The binder, a nanobody, covered a strand surface and the adjoining loops of a MoaD/ThiS family protein from Fusobacterium, where a hydrophobic patch lay among polar and charged residues. All structures and outcomes here were computed, and none was confirmed by experiment.

Target sequence: MKINVKYLTKVQKVLGKKKEEFEIEQETDIKSFIENYLLKKHRELKDVFFSNGSYNEEILIFLNDNQETIEGSAKLGEGDNLTFMVAISGG

Starting nanobody, numbered sequentially rather than by an antibody scheme: EVQLVESGGGVVQPGGSLRLSCAASGFTSGYQAEYWYRQAAGIERELIASIDSNGRIKYVDSVKGRFTISRDNSENTMYLQMNSLRAEDTGLYYCARFTFSGSLWLPDDDGIGNYWGQGTLVTVSS

The predicted pose of the binder on its target:
């Protein structure tokens, strides 16, 4: 399955890229995607996504323009658009 | 014209309470997430509470159980109820708003905005 990923604000700046495709073996939730695909490929995002051993509360996640949470039950499937950003990034 | 204006800061004794307000004007429809930050002297500004467009609320551990964020959409005003105040809560309190409109997936910029108030001072001292 192909997942289209877009990076905005600090996430884009740390990675140096705006968009990426991921191939996943099966439907997965957002937390598993972050941990098993995103952070595995892009270890430099670990300090963006985590603060003091927990997920960064300023991270915003959108699945097909709908806001989701890291701990939510939304599943990723073929052709989905997933956006990651850090809110209020100019602090 | 976009504005965020904090009010309700003041001097209070330890154990006391204050209610901060953040009046917003000039914002259009779309996604909006609202934040309270504070800054103590000599320290970087820190996020303390947030409420997103879907009403999801988050707090940092140091204020959980003592502070309550709320929103009155009819007045376009966000509040921070601060109870059981401590000396370490002293600082300048800012509201902030993160916005976007349109689709995040379109090739062009998505109308992302970051807005800050001027701050309201909270002093907790005996």
């Amino acid at each position: 399955m192909k997942i289209n990923v877009k990076y905005l604000t600090k996430v884009q700046k740390v990675l140096g890229k705006k968009k990426e495709e991921f191939e996943i073996e099966q439907e997965t939730d957002i937390k598993s995607f972050i941990e098993n695909y995103l952070l595995k490929k892009h270890r430099e995002l670990k300090d963006v996504f985590f603060s003091n051993g927990s997920y960064n509360e300023e991270i915003l996640i959108f699945l097909n323009d709908n806001q989701e949470t890291i701990e939510g039950s939304a599943k990723l499937g073929e052709g989905d658009n997933l956006t990651f950003m850090v809110a209020i990034s100019g602090g | 014209e976009v504005q965020l204006v904090e009010s309700g800061g003041g001097v209070v004794q330890p154990g006391g309470s204050l209610r901060l307000s953040c009046a917003a004007s000039g914002f259009t429809s779309g996604y909006q997430a609202e934040y309270w930050y504070r800054q103590a002297a000599g320290i970087e500004r820190e996020l303390i509470a947030s409420i997103d467009s879907n009403g999801r609320i988050k707090y940092v551990d140091s204020v959980k159980g003592r502070f309550t964020i709320s929103r009155d959409n009819s007045e376009n005003t966000m509040y921070l109820q601060m109870n059981s105040l401590r000396a370490e809560d002293t600082g300048l309190y800012y509201c902030a708003r993160f916005t976007f409109s349109g689709s995040l997936w379109l090739p062009d910029d998505d109308g992302i905005g970051n807005y800050w108030g001027q701050g309201t001072l909270v002093t907790v001292s005996s």

The patch included target L60, F62, M85 and I88, and binder Y31, Y35, F98, F100 and L104 covered much of it. Nearby, the binder's long CDR3 loop ran along the target strand carrying K6. Each mutant was made from the best design so far, and all substitutions were in the binder.

The first mutant, I57T with N114D, was disfavored by the calculation. Binder I57 had made no stable contact, whereas N114 had rested against target I88. A charge beside that hydrophobic side chain may have been costly, but the mutant could not be placed reliably on the target.

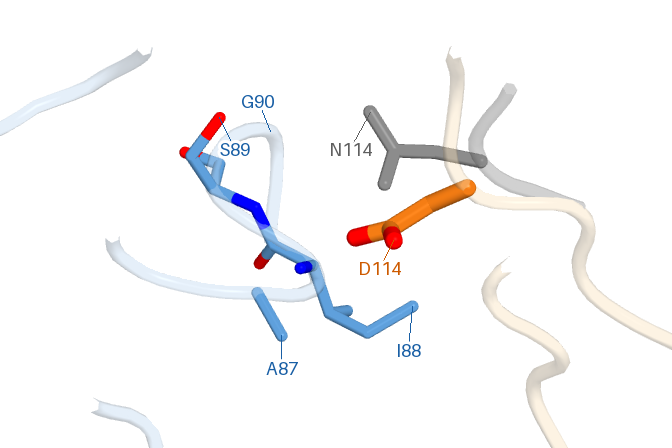
N114D is overlaid on the earlier pose near target A87, I88 and S89, with the old side chain gray, the new one orange and target residues blue. Throughout, dashed lines are the polar contacts of just the one model drawn; some don't hold up in repeat predictions, and the text doesn't count them.

Combining L106W, D108M and N114I decreased predicted affinity. Binder L106 had grazed target K6, D108 had lacked a steady partner, and N114 had met target I88. No dependable binding arrangement emerged, so the contacts could not show which substitution was responsible.

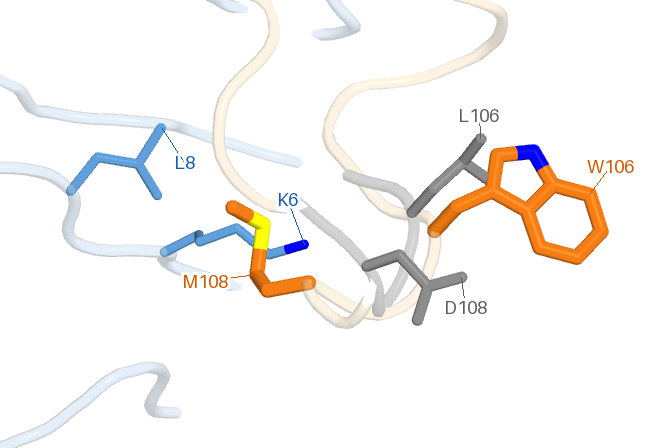
D108M and L106W are shown with target K6 and L8.

With K58R, P107L and I112L, predicted affinity increased greatly, and all three were carried forward. Binder R58 formed a salt bridge to target E57, where lysine had only packed. L107 gained a backbone hydrogen bond to target K6, and L112 settled against target L8, which isoleucine had only brushed. Binder W105 also gained a backbone bond to target K6, while D109 bonded to and packed against target T9. Proline lacks a backbone NH, so replacing it may have helped CDR3 pair with the strand, though no substitution was tested alone.

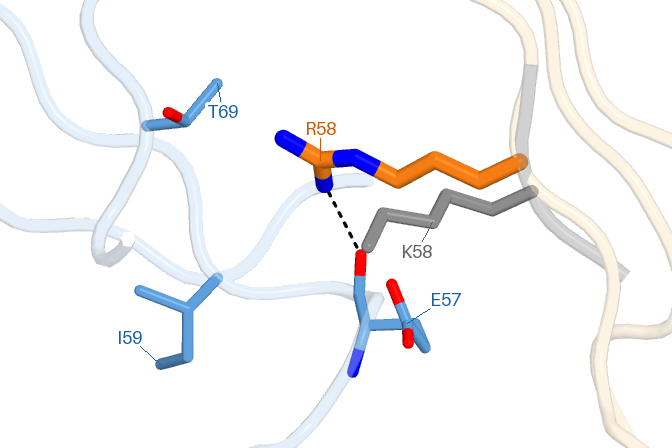
K58R is shown with target E57, I59 and T69.

The calculation strongly disfavored F98A, W105N and L112F together. Binder F98 had covered target L60, M85 and I88, W105 had lain across target N4, V5, K6, K19 and N81, and L112 had met target L8. The mutant's placement was uncertain, plausibly because two large rings had given way to much smaller groups.

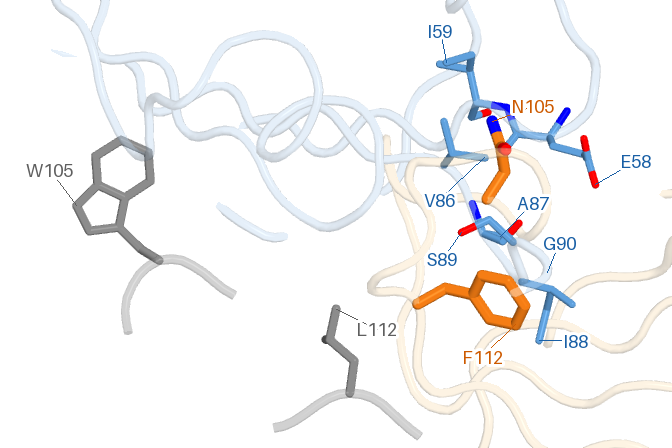
W105N and L112F are overlaid on the earlier pose, with target E58, I59 and V86 through G90.

Y35M, L107E and L112A brought a steep decrease in predicted affinity. The original residues had supplied packing against target I88, a backbone bond to K6 and packing against L8, respectively. Reduced hydrophobic cover was a possible cause, but there was no trustworthy complex to inspect.

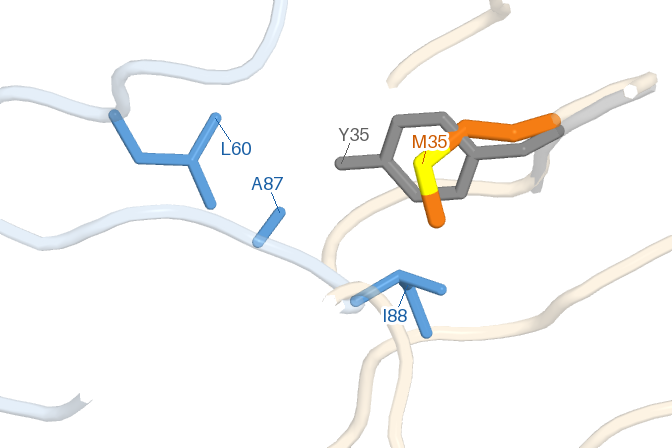
Y35M is overlaid on the earlier pose beside target L60, A87 and I88.

The mutant carrying S53G, S103P and G113R was favored and became the best design so far. Binder G53 made a backbone hydrogen bond to target Q67, which serine had scarcely reached, perhaps because glycine allowed a closer approach. P103 gave up serine's hydrogen bond to target D65, but binder W105 gained a backbone bond to that residue. Position 113 stayed without a steady partner, and some contacts with target I88 and T9 were lost elsewhere.

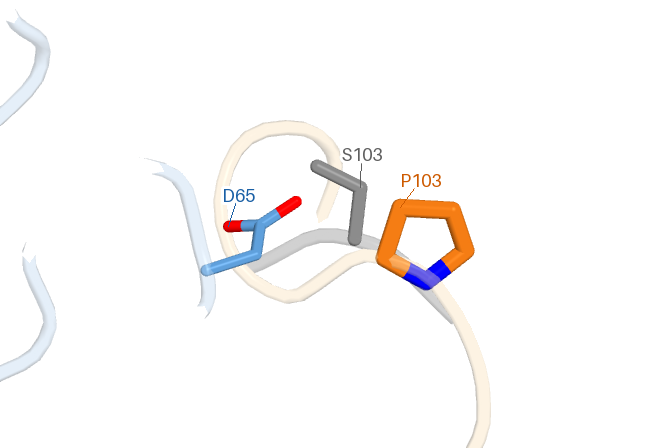
S103P is shown with target D65.

Predicted affinity decreased sharply with F98R, F100L and L107F. Binder F98 and F100 had covered the hydrophobic patch, the latter at target F62, while L107 had made a backbone bond to target K6. The new contacts could not be resolved, but burying arginine's charge among nonpolar residues would be expected to carry a penalty.

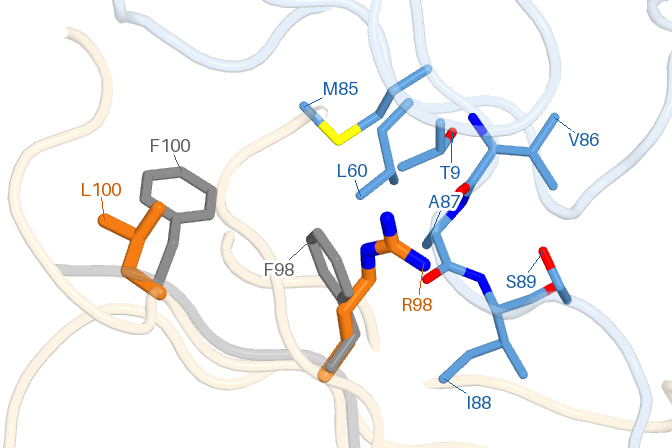
F98R and F100L are overlaid on the earlier pose near target L60, M85, A87 and I88.

R58K with P103N left predicted affinity essentially unchanged, and neither was kept. Lysine preserved the salt bridge to target E57, suggesting that either positive side chain could serve. Asparagine, like proline, only skimmed target D65, and binder W105 lost its backbone bond to that residue.

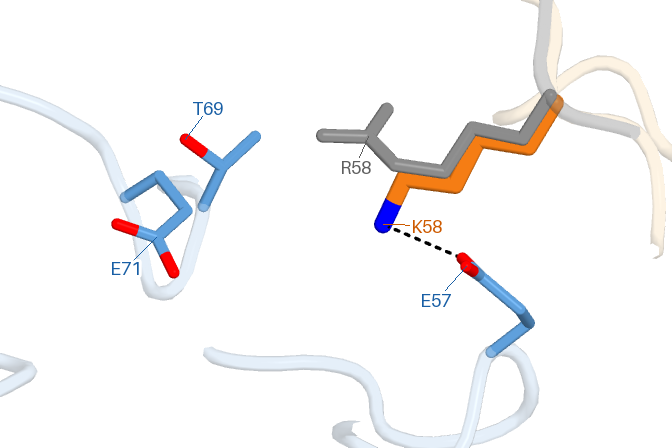
R58K is shown with target E57, T69 and E71.

The calculation was indifferent to Q32H and N114T, so the best design so far stood. Neither residue at binder position 32 engaged the target steadily. Threonine, small and neutral like asparagine, maintained the packing against target I88.

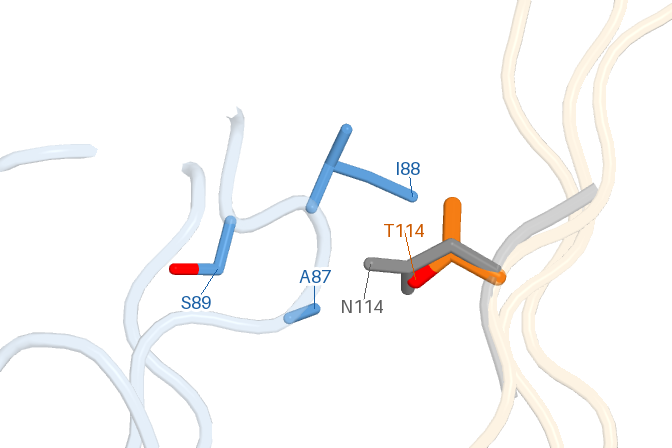
N114T is shown with target A87, I88 and S89.

L104I and G111E increased predicted affinity, and both were retained. Binder I104 kept leucine's packing against target L8, F62, T83 and M85 and its backbone bond to K6, while adding packing and a backbone bond at target D65. Position 111 had no stable contact before or after. Isoleucine branches next to the backbone and tends to suit extended chains, which may have helped here, although an indirect effect of E111 remained possible.

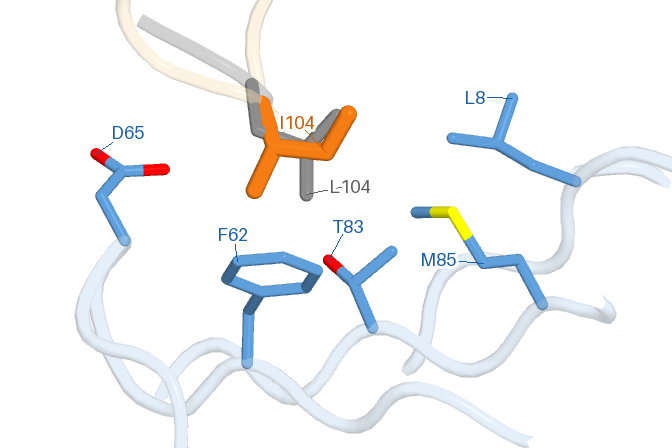
L104I is shown among target L8, F62, D65, T83 and M85.

Pairing F98P with D108N was heavily disfavored. Binder F98 had spanned target L60, M85, A87 and I88, whereas D108 had only brushed target K6, L8 and K18. No convincing pose was found, and proline probably both removed packing and distorted the base of CDR3.

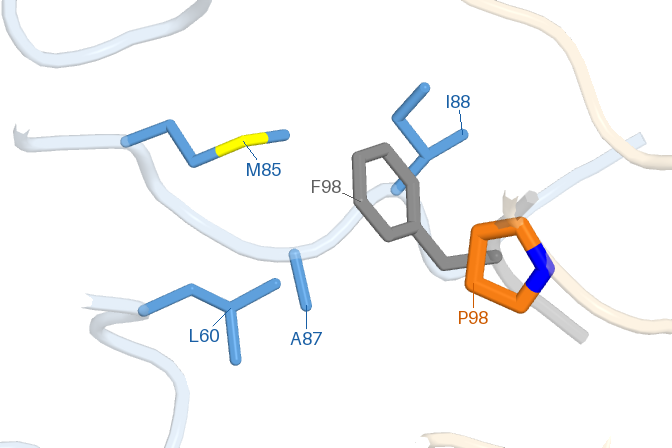
F98P is shown with target L60, M85, A87 and I88.

For Y31D, R58H and I104V, the decrease in predicted affinity was large. Aspartate lost all of tyrosine's contacts with target L60, F62 and Q67, and binder D52 also lost its hydrogen bond to Q67. H58 still packed against target E57, but offered a hydrogen bond in place of arginine's salt bridges, which by then reached both E57 and E71. The shorter V104 kept its backbone bonds but no longer packed against target L8, D65 or M85. Any of these losses could have contributed.

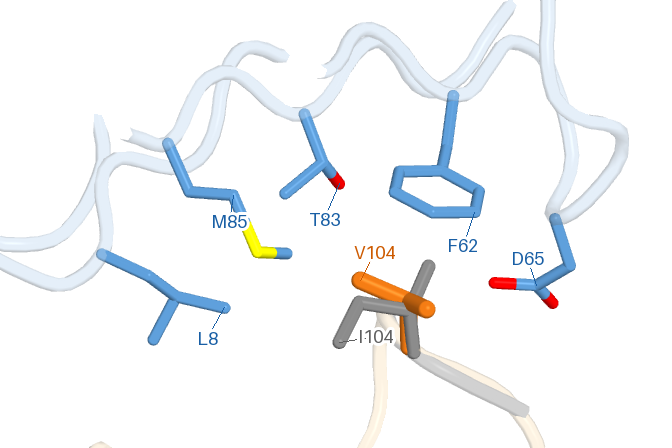
I104V is shown among target L8, F62, D65, T83 and M85.

The Y35V and F100I mutant was strongly disfavored by the calculation. Binder Y35 had lain against target A87 and I88, and F100 against target F62. Its position on the target was unclear, but the result suggested that smaller branched side chains could not match the reach of one or both rings.

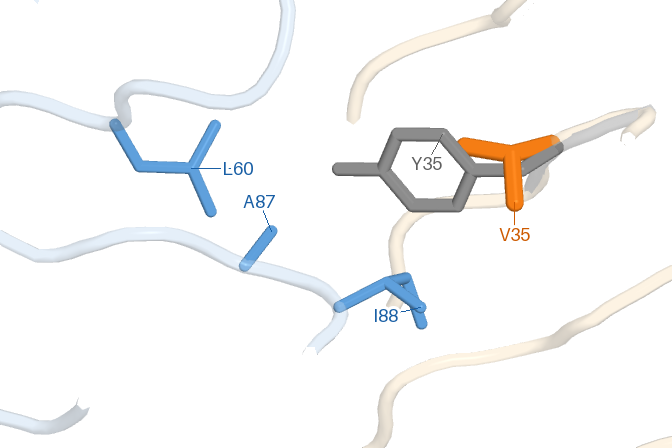
Y35V is overlaid on the earlier pose beside target L60, A87 and I88.

R97I, I104R and D108Y greatly decreased predicted affinity. Binder R104 held on to target F62 and D65 but lost the packing against L8, T83 and M85 and the backbone bond to K6. Binder W105 also came away from target N4, V5 and K19, although L107 gained contact with target L8. Positions 97 and 108 remained marginal, so a long, charged residue in the largely nonpolar site at 104 seemed the likeliest cause.

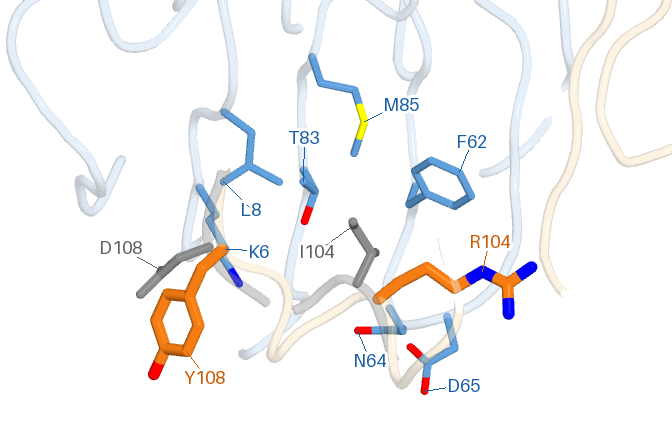
I104R and D108Y are shown with target K6, L8, F62, D65, T83 and M85.

With Y35L, F100N and L106F, predicted affinity decreased by a wide margin. The rings facing target A87, I88 and F62 were removed, while L106 had only grazed target K6. The mutant could not be positioned with confidence, again consistent with a need for an aromatic residue at 35, 100 or both.

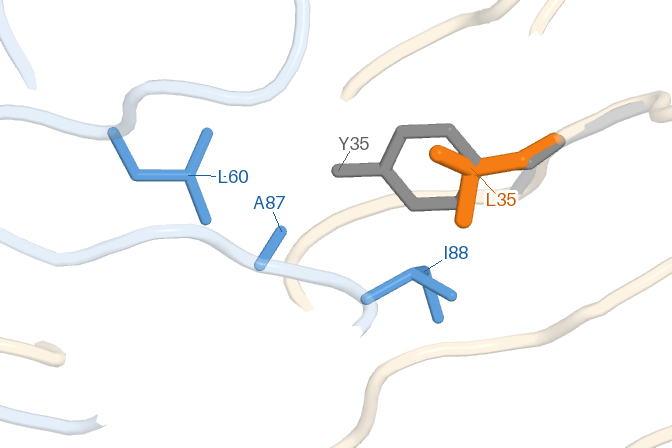
Y35L is overlaid on the earlier pose near target L60, A87 and I88.

G55D, L106E and N114T were together neither favored nor disfavored, and were not adopted. Binder position 55 still lacked a steady partner, E106 touched target K6 as lightly as leucine had, and T114 stayed against target I88. Binder P103 gained packing against target D65, but the new glutamate formed no salt bridge despite the nearby lysine.

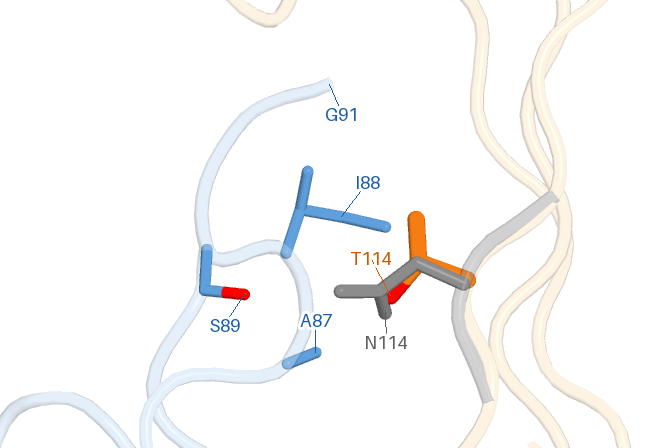
N114T is shown with target A87, I88, S89 and G91.

The calculation disfavored I104L with D109E. Leucine kept the backbone bonds to target K6 and D65 but lost isoleucine's packing against D65. E109 preserved the hydrogen bond to the backbone of target T9 and added packing there. These modest changes hinted at a preference for isoleucine at 104 without isolating it.

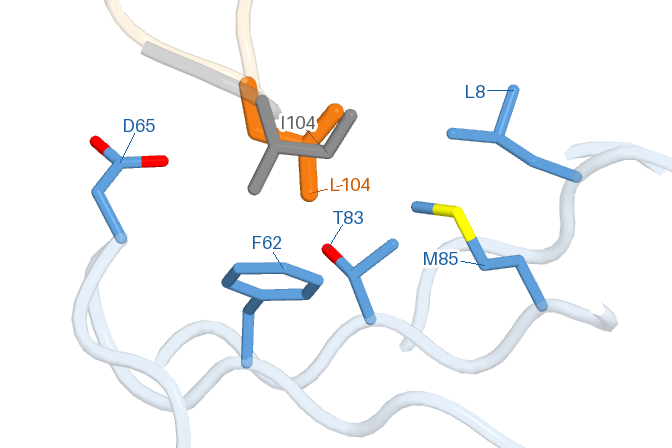
I104L is shown among target L8, F62, D65, T83 and M85.

G53A, R58K and I104L together decreased predicted affinity. Alanine lost glycine's backbone bond to target Q67, and lysine bridged to target E57 but not E71. Leucine lost both the packing and the backbone bond at target D65. The cost may have been shared among all three sites.

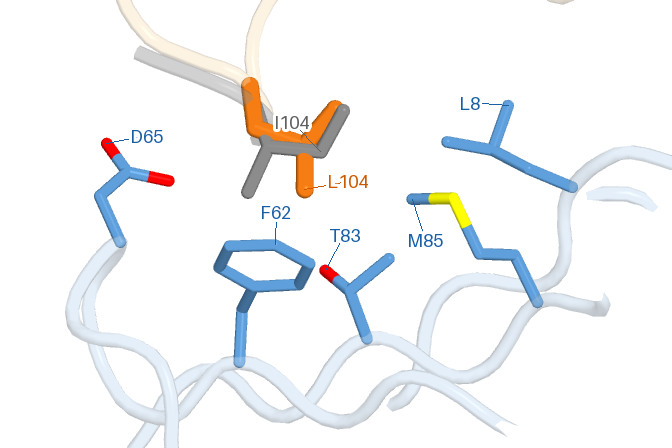
I104L is shown with target L8, F62, D65, T83 and M85.

The best design overall carried S53G, K58R, S103P, L104I, P107L, G111E, I112L and G113R. Its interface was confidently modelled, and its predicted affinity was far above that of the starting nanobody.

Final sequence: EVQLVESGGGVVQPGGSLRLSCAASGFTSGYQAEYWYRQAAGIERELIASIDGNGRIRYVDSVKGRFTISRDNSENTMYLQMNSLRAEDTGLYYCARFTFSGPIWLLDDDELRNYWGQGTLVTVSS

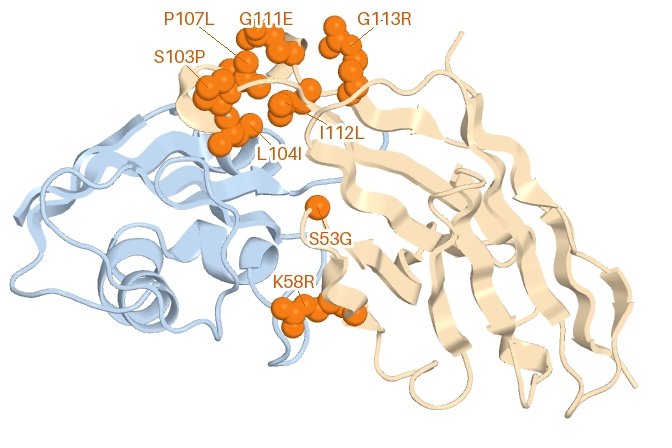
The whole final complex is shown with the target pale blue, the binder pale orange and the side chains that differ from the start as orange spheres.

Against this target, the predictions favored aromatic side chains at binder positions 31, 35, 98 and 100, covering target L60, F62, M85, A87 and I88. They also favored a CDR3 held by backbone bonds to target K6 and D65, with isoleucine at 104, tryptophan at 105 and leucine at 107, supported by leucine at 112 against target L8. At the polar rim, the preferred design had glycine at 53 beside target Q67 and a positive residue at 58 facing target E57, with arginine also able to reach E71. A small neutral residue, asparagine or threonine, suited position 114.

The predictions argued against shrinking the interface rings, placing charge against the hydrophobic patch, or putting proline at 98. Because every mutant combined substitutions, these preferences for individual positions remained inferences.